The chemical problem at this site on a commelinid pectinesterase is how to cover a mostly helical surface of mixed character, where aromatic rings sit among small hydroxyl-bearing side chains, amides and carboxylates. Burying the nonpolar parts is generally favorable, but each buried polar group needs a partner to replace the water it loses. The candidate is a helical minibinder of 88 residues. All structures and binding outcomes here are computed, not measured.

Target sequence: MPSTLTLAFTLLLFTTSHGARMLLQTETNTEFIKTSCNTTTYPALCFSSLSSYASKIQTSPLQMASTALSVSLAGARLSSAAMTQMSTAHGLNPHDKGAMRDCMDALGNAVDELKQSTESMSHLGGKAIGYQINSIQTWVSAALTDYNTCMDGFRASGVNVRKEVRSHVLNTLHLTSNALDLINGLSSTIIHSVP

Starting binder sequence: KKPFEGAFKKVKETLDQIYKEADAVKGDTKEKKDMIKQLKEFVKIGKKQLKRLIESKNNELESVAHRLESVRTLVGKIANAVKQLKAA

Structure prediction before any mutation:
């Protein structure tokens, strides 16, 4: 009969082998995200925003671009909510009220464009995949322009107003820019899948 | 914004031409009809962004040039979508 020491040793070898394999797969997935993020405009933000999704992304460029787009959409929703809160909590002068109205319209459009992008990404495939990717790039590019429209409207505003607006919008702009970079990389990957 | 008036006109003309090209494509399948409708919506987005740029009170030349380039990039993607629609 196996001794208690022999059984315990066998169990230890089995569990360390499973743990080592899982750690190696996690390191491979994290390395994929890190390497892919080096192609983006904001590599540190790309990694910090995506690394927790390593098990979902694995080594799939499609899953990485899709996840980056979803993170960007969540950011746009937070930016829109933050600007709405700013508009109701502050006594903005008439000039800034006009800029705020334009910004909230632009951020609403950005949210809608990213929603369309996310939905199209989830149905990507088939004969029209080139058109689908170009359409996603178009929506995401429009969202980037909307963020700049929002911030630009406050250019003549006081320093504190400009700084607060940028604090609500700039990170989302960077997340969206990184998502577009990853989506642009999908166009290159799809070229390799054509004979 | 006077230095950019020629460029604004060119962008608008390009968007108008893209709309005409999309409108001329025969929508003989549901997929093509949906693609044509989406292209027309992209043109409307491009025109709205151009209009916002033209009507903006920010006349700082570097800001106008940056936003114009952003609109041109968008229009380039819309033009590529028309090209792909016509090849379908």
């Amino acid at each position: 009969m196996p001794s208690t020491l022999t059984l315990a040793f066998t169990l230890l070898l089995f569990t360390t082998s499973h743990g080592a394999r899982m750690l190696l797969q996690t390191e491979t997935n994290t390395e994929f995200i890190k390497t892919s993020c080096n192609t983006t405009t904001y590599p540190a933000l790309c990694f910090s925003s995506l690394s927790s999704y390593a098990s979902k992304i694995q080594t799939s460029p499609l899953q990485m671009a899709s996840t980056a787009l979803s993170v960007s959409l969540a950011g746009a929703r937070l930016s829109s909510a933050a600007m709405t809160q700013m508009s109701t909590a502050h006594g903005l002068n008439p000039h800034d009220k006009g800029a705020m109205r334009d910004c909230m319209d632009a951020l609403g459009n950005a949210v809608d464009e990213l929603k369309q992008s996310t939905e199209s990404m989830s149905h990507l495939g088939g004969k029209a995949i080139g058109y689908q990717i170009n359409s996603i790039q178009t929506w995401v590019s429009a969202a980037l322009t909307d963020y700049n429209t929002c911030m630009d409207g406050f250019r003549a505003s006081g320093v504190n107003v400009r700084k607060e607006v940028r604090s609500h919008v700039l990170n989302t702009l960077h997340l969206t820019s990184n998502a577009l970079d990853l989506i642009n990389g999908l166009s290159s990957t799809i070229i390799h899948s054509v004979p | 914004k006077k230095p950019f008036e020629g460029a604004f006109k060119k962008v608008k003309e390009t968007l108008d031409q893209i709309y005409k090209e999309a409108d001329a494509v025969k929508g003989d399948t549901k997929e093509k009809k949906d693609m044509i409708k989406q292209l027309k919506e992209f043109v409307k987005i491009g025109k709205k962004q151009l209009k916002r740029l033209i009507e903006s009170k920010n006349n700082e030349l570097e800001s106008v040039a940056h936003r114009l380039e952003s609109v041109r990039t968008l229009v380039g993607k819309i033009a590529n979508a028309v090209k792909q629609l016509k090849a379908a």

Each mutant carries one replacement in the binder and is compared with the parent sequence, meaning the best design up to that point. A replacement is carried forward only when it improves on that parent.

The p.Leu74Arg mutant, set against the parent sequence, is predicted to be a far weaker binder. Leu74, on binder helix 3, rests against the target's Thr138 and Ala142; with arginine there, no reliable arrangement of the complex emerges. Those small target side chains offer methyl groups and no countercharge, so the cost of burying a guanidinium group is a likely cause.

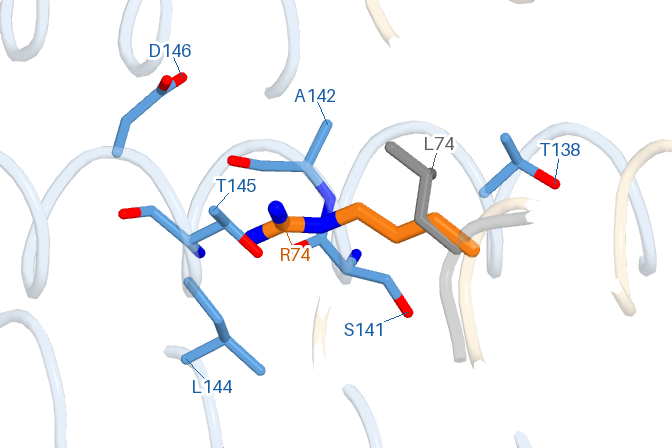
Close-up of p.Leu74Arg laid onto the parent's pose, with the old side chain gray, the new one orange, and target residues including Thr138, Ala142 and Thr145 blue. These views use one predicted model apiece and draw its polar contacts as dashes; only those that persist from model to model count as bonds in the text.

With p.Gln38Met in place, predicted binding is probably worse. Gln38, on binder helix 2, hydrogen-bonds to target Tyr131 and Ser135 and lies against Tyr131 and Trp139. Methionine instead meets target Ser120, Gln132 and Ser135 in a shifted pose, where binder Arg52 trades its salt bridge to target Asp105 for one to Asp112. The amide may help hold the helix in register.

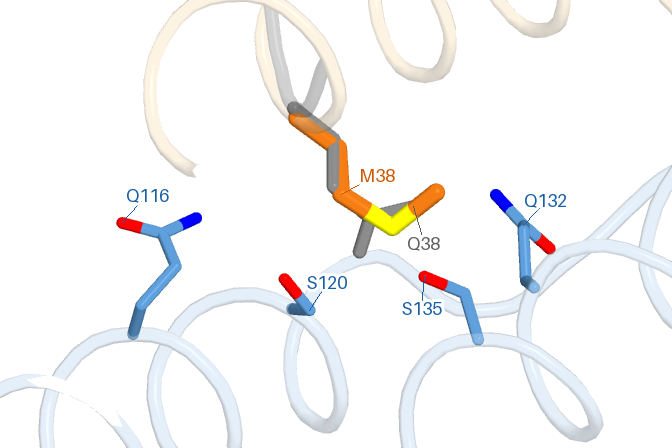
The p.Gln38Met site with target Gln116, Ser120, Gln132 and Ser135, the old binder laid onto the new pose.

In the p.Lys77Gly mutant, the modelled association is probably weaker than in the parent sequence. Lys77, on binder helix 3, makes a backbone hydrogen bond to target Asn134 and lies along Gln137, Thr138 and Ser141. Glycine only grazes Thr138, the binder moves, and its Phe42 loses contact with target Ser135 and Thr138. Removing the long side chain seems to take away a support for the pose.

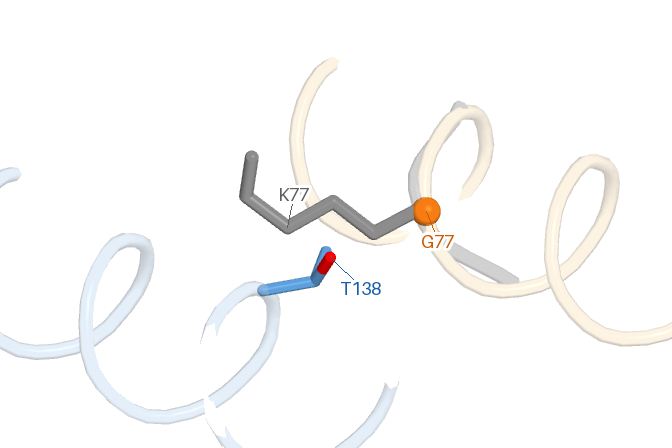
The p.Lys77Gly site with target Thr138, the old binder laid onto the new pose.

The replacement p.Met35Ile is predicted to be highly detrimental to binding. Met35, on binder helix 2, leans on target Tyr131 and hydrogen-bonds to it through the backbone. The mutant cannot be placed on the target with confidence. Isoleucine is also hydrophobic, so shape may be the issue: a chain branched near the backbone cannot follow an aromatic ring as flexible methionine does.

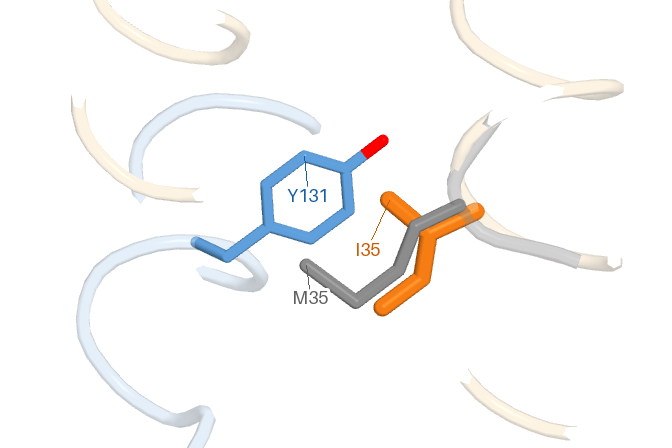
Close-up of p.Met35Ile laid onto the parent's pose, beside target Tyr131.

For p.Gln38Leu, the computed result is a large regression from the parent sequence. Leucine cannot make glutamine's side-chain hydrogen bonds to target Tyr131 and Ser135, and no dependable pose is found. Together with the methionine mutant, this suggests that nonpolar bulk is a poor substitute for the amide here, even beside target Trp139.

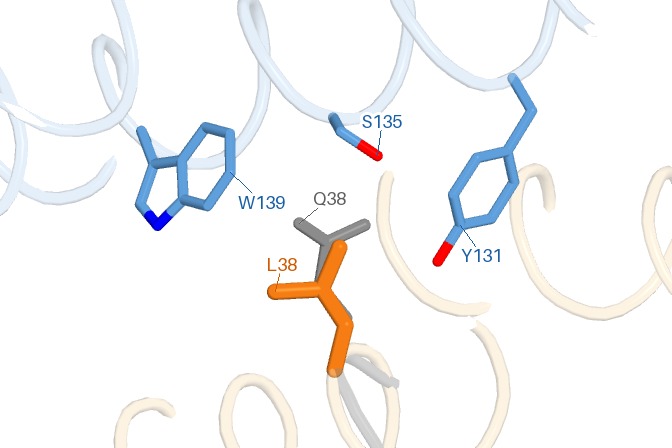
Close-up of p.Gln38Leu laid onto the parent's pose, with target Tyr131, Ser135 and Trp139.

The p.Ile45Arg mutant, modelled with the target, appears to be a weaker binder. Ile45, on binder helix 2, makes only glancing contact with target Glu113 and Ala142. Arginine could in principle pair with that glutamate, but the mutant has no well-defined binding mode. A long, charged side chain may be hard to accommodate at this position.

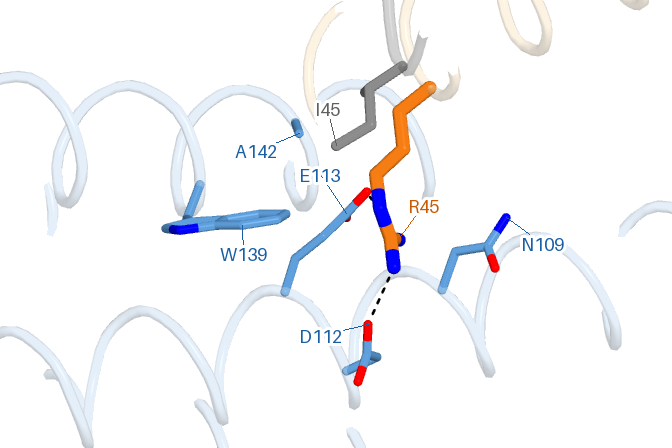
The p.Ile45Arg site with target Asn109, Asp112, Glu113, Trp139 and Ala142.

Compared with the parent sequence, p.Ile78Tyr is predicted to bind far more weakly. Ile78, on binder helix 3, just brushes target Thr138, and the tyrosine mutant yields no trustworthy complex. So light a contact does not explain the loss. The larger ring might crowd the interface or disturb the binder's own helix packing.

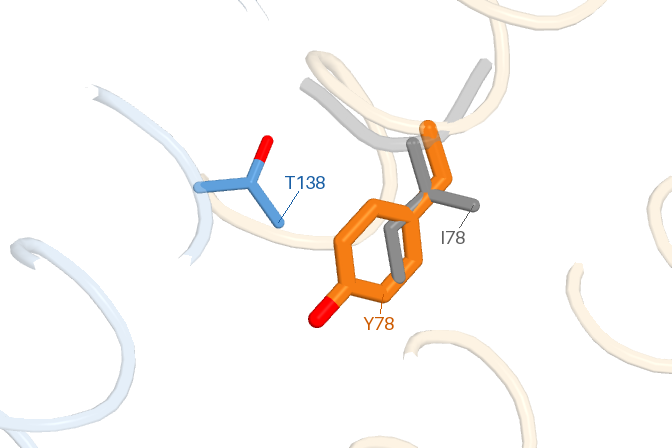
Close-up of p.Ile78Tyr laid onto the parent's pose, near target Thr138.

With p.Gln49Arg in place, the binder is expected to hold the target far less well. Gln49, on binder helix 2, hydrogen-bonds to the backbone of target Ala142 and to Asp146 while resting on Thr145. The arginine mutant has no convincing pose despite the acid nearby. Glutamine's length and its ability to both donate and accept hydrogen bonds probably suit this spot better than a positive charge.

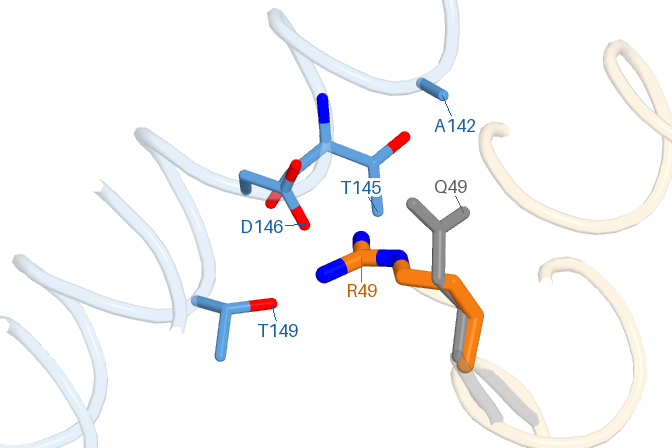
Close-up of p.Gln49Arg laid onto the parent's pose, with target Ala142, Thr145, Asp146 and Thr149.

In the p.Lys48Gln mutant, predicted binding is much weaker than in the parent sequence. Lys48, on binder helix 2, forms a salt bridge with target Asp105. Neutral glutamine cannot reproduce that pairing, and the binder's placement becomes uncertain. The charge appears to matter even though binder Arg52 reaches the same aspartate in the parent.

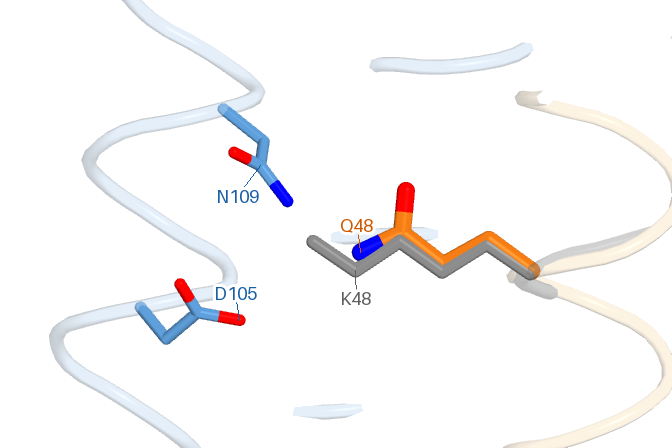
Close-up of p.Lys48Gln laid onto the parent's pose, with target Asp105 and Asn109.

Relative to the parent sequence, p.Leu74Gln is computed to be very damaging to binding. Where leucine covers target Thr138 and Ala142, glutamine gives no reliable docked structure. Since a neutral polar residue fails here as arginine does, charge alone is an unlikely explanation; the common factor seems to be the loss of a well-fitted hydrophobic surface.

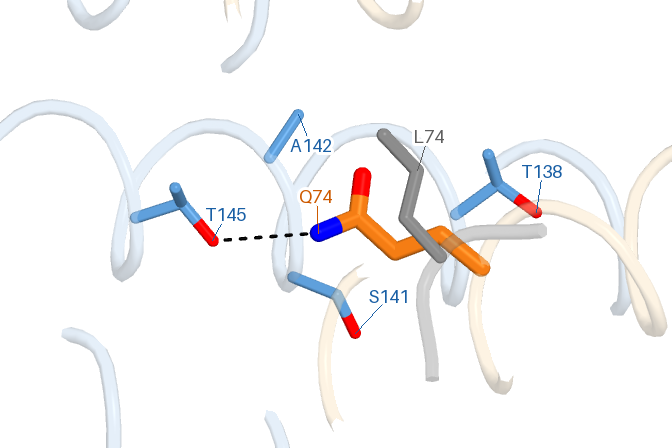
The p.Leu74Gln site with target Thr138, Ser141, Ala142 and Thr145.

For p.Glu31Leu, the prediction is a large improvement on the parent sequence. Glu31, on binder helix 2, has no persistent target contact, whereas leucine settles against Ala128 in a target loop. Elsewhere, binder Asn58 gains a hydrogen bond to the backbone of target Asp152, and binder Ala81 loses contact with target Tyr131. Exchanging a charge for a nonpolar contact plausibly secures this end of the interface. The replacement is carried forward.

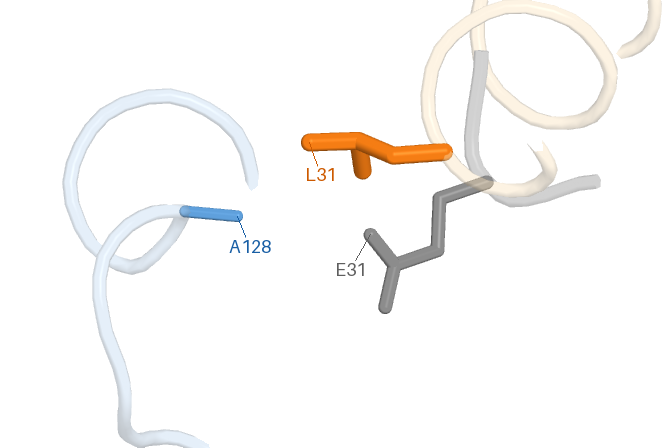
The p.Glu31Leu site with target Ala128.

Modelled on this new parent sequence, p.Phe42Gln appears to be a far weaker binder. Phe42, on binder helix 2, spreads its ring over target Ser135, Thr138 and Trp139. With glutamine the complex is poorly defined, presumably because a smaller, polar side chain cannot supply the same broad packing against the tryptophan and its neighbors.

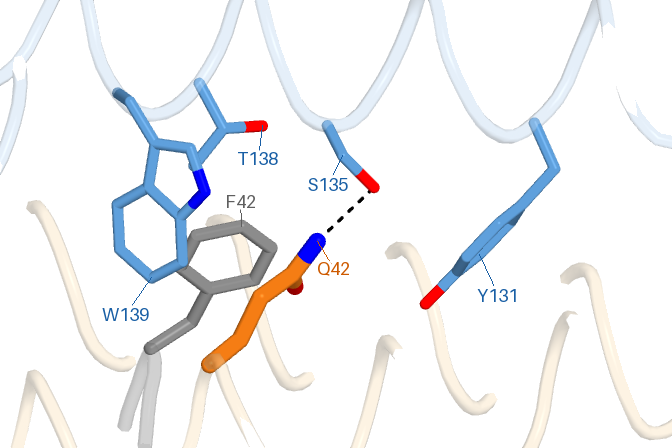
The p.Phe42Gln site with target Tyr131, Ser135, Thr138 and Trp139.

The p.Val82Leu mutant, set against the parent sequence, is a stronger binder in the predictions. Neither residue at this position on binder helix 3 makes steady contact with the target, and the hydrogen bond from binder Asn58 to the backbone of target Asp152 disappears. The contacts do not explain the gain, though better packing within the binder is possible. Leu82 joins Leu31 in the parent sequence.

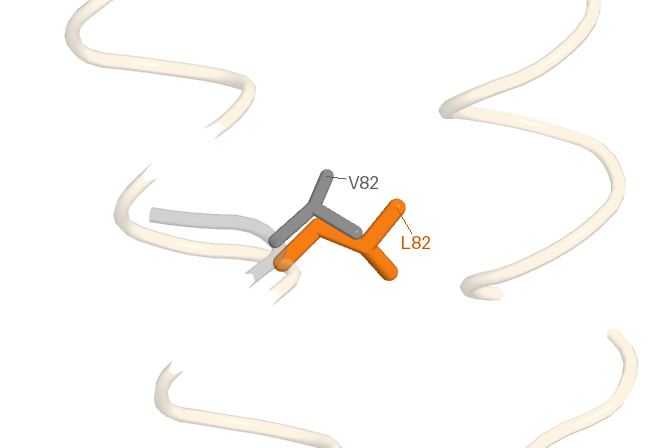
The p.Val82Leu site, with no target residue close enough to draw.

With p.Glu60Met in place, the binder is predicted to bind worse. Glu60, in a binder loop, forms a salt bridge with Arg155 in a target loop, while methionine scarcely reaches that arginine. Losing the charge pair with little packing in return probably accounts for the decline.

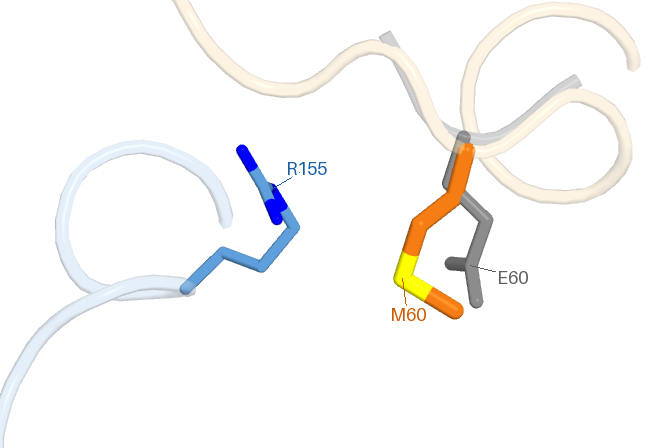
The p.Glu60Met site with target Arg155.

In the p.Ile45Phe mutant, the computed association is far weaker than in the parent sequence. Binder Ile45 sits in light contact with target Glu113, Trp139 and Ala142, and phenylalanine leaves the complex without a settled arrangement. Arginine and phenylalanine differ in chemistry but are both larger than isoleucine, which suggests that space here is limited.

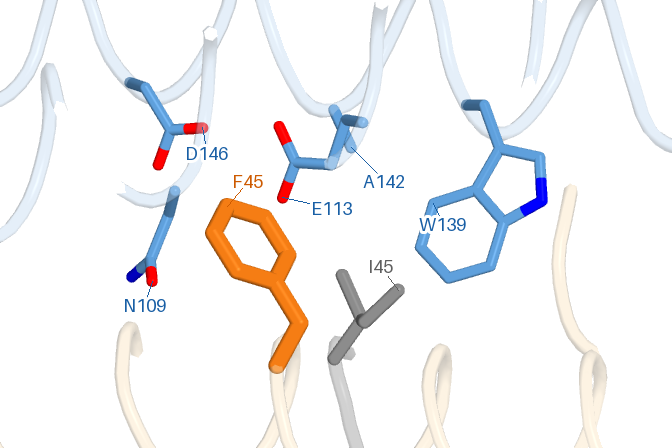
The p.Ile45Phe site with target Asn109, Glu113, Trp139, Ala142 and Asp146.

Relative to the parent sequence, p.Lys77Val is predicted to be strongly detrimental to binding. Valine keeps the backbone hydrogen bond to target Asn134 and still touches Gln137 and Thr138, but misses Ser141. Binder Ala81 gains a backbone hydrogen bond to target Asn134, while binder Gln38 loses its hydrogen bonds to target Tyr131 and Ser135. As with glycine, shorter reach or a lower helix preference may unsettle contacts beyond the replaced residue.

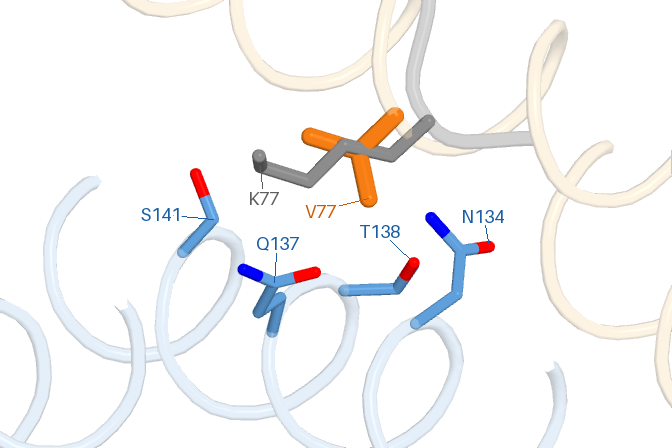
The p.Lys77Val site with target Asn134, Gln137, Thr138 and Ser141.

For p.Ser70Leu, the modelled result is an improvement on the parent sequence. Ser70, on binder helix 3, hydrogen-bonds to target Thr145; leucine gives up that bond and rests against target Asn148. Binder Ser56 gains a hydrogen bond to target Asp152, while binder Gln38 and Gln49 lose packing against target Tyr131 and Ala142, respectively. Leucine's greater nonpolar surface and helix preference may outweigh those losses. The replacement is kept.

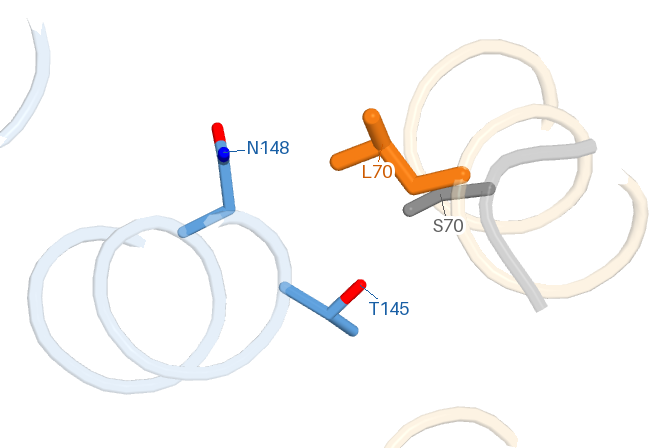
The p.Ser70Leu site with target Thr145 and Asn148.

The best design overall combines p.Glu31Leu, p.Ser70Leu and p.Val82Leu. It is predicted to bind far better than the starting sequence, with a confidently modelled interface.

Final binder sequence: KKPFEGAFKKVKETLDQIYKEADAVKGDTKLKKDMIKQLKEFVKIGKKQLKRLIESKNNELESVAHRLELVRTLVGKIANALKQLKAA

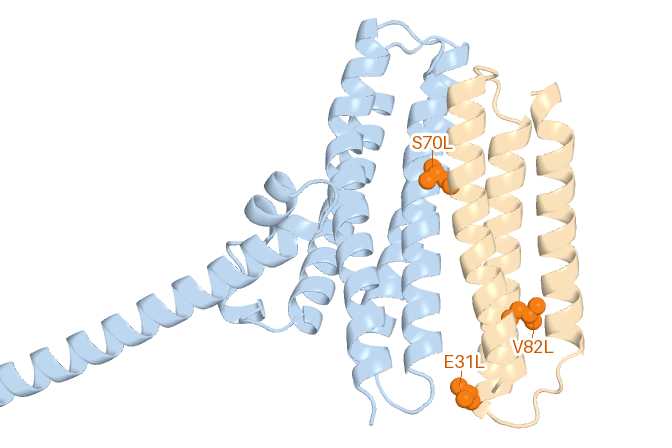
The whole final complex, with the target pale blue, the binder pale orange, and the side chains from p.Glu31Leu, p.Ser70Leu and p.Val82Leu as orange spheres.

Against this target, the predictions favor two binder helices with a closely fitted nonpolar center: Phe42 over target Trp139, Leu74 over target Thr138 and Ala142, and flexible Met35 against target Tyr131. Leucines at binder positions 31 and 70 extend that packing to target Ala128 and Asn148, and leucine at 82 helps without a steady target contact.

Around this center, the models favor matched polar groups: glutamine at binder positions 38 and 49, a long lysine at 77, positive Lys48 opposite target Asp105, and acidic Glu60 near target Arg155, although that last pair is not a steady contact in the final model. Binder Arg52 and Arg67 also pair with target aspartates, but no mutant tests them. The predictions argue against polar residues at binder positions 42 and 74, nonpolar ones at 38 and 60, larger side chains at 45, 49 and 78, loss of the charge at 48, branching near the backbone at 35 and 77, and glycine at 77.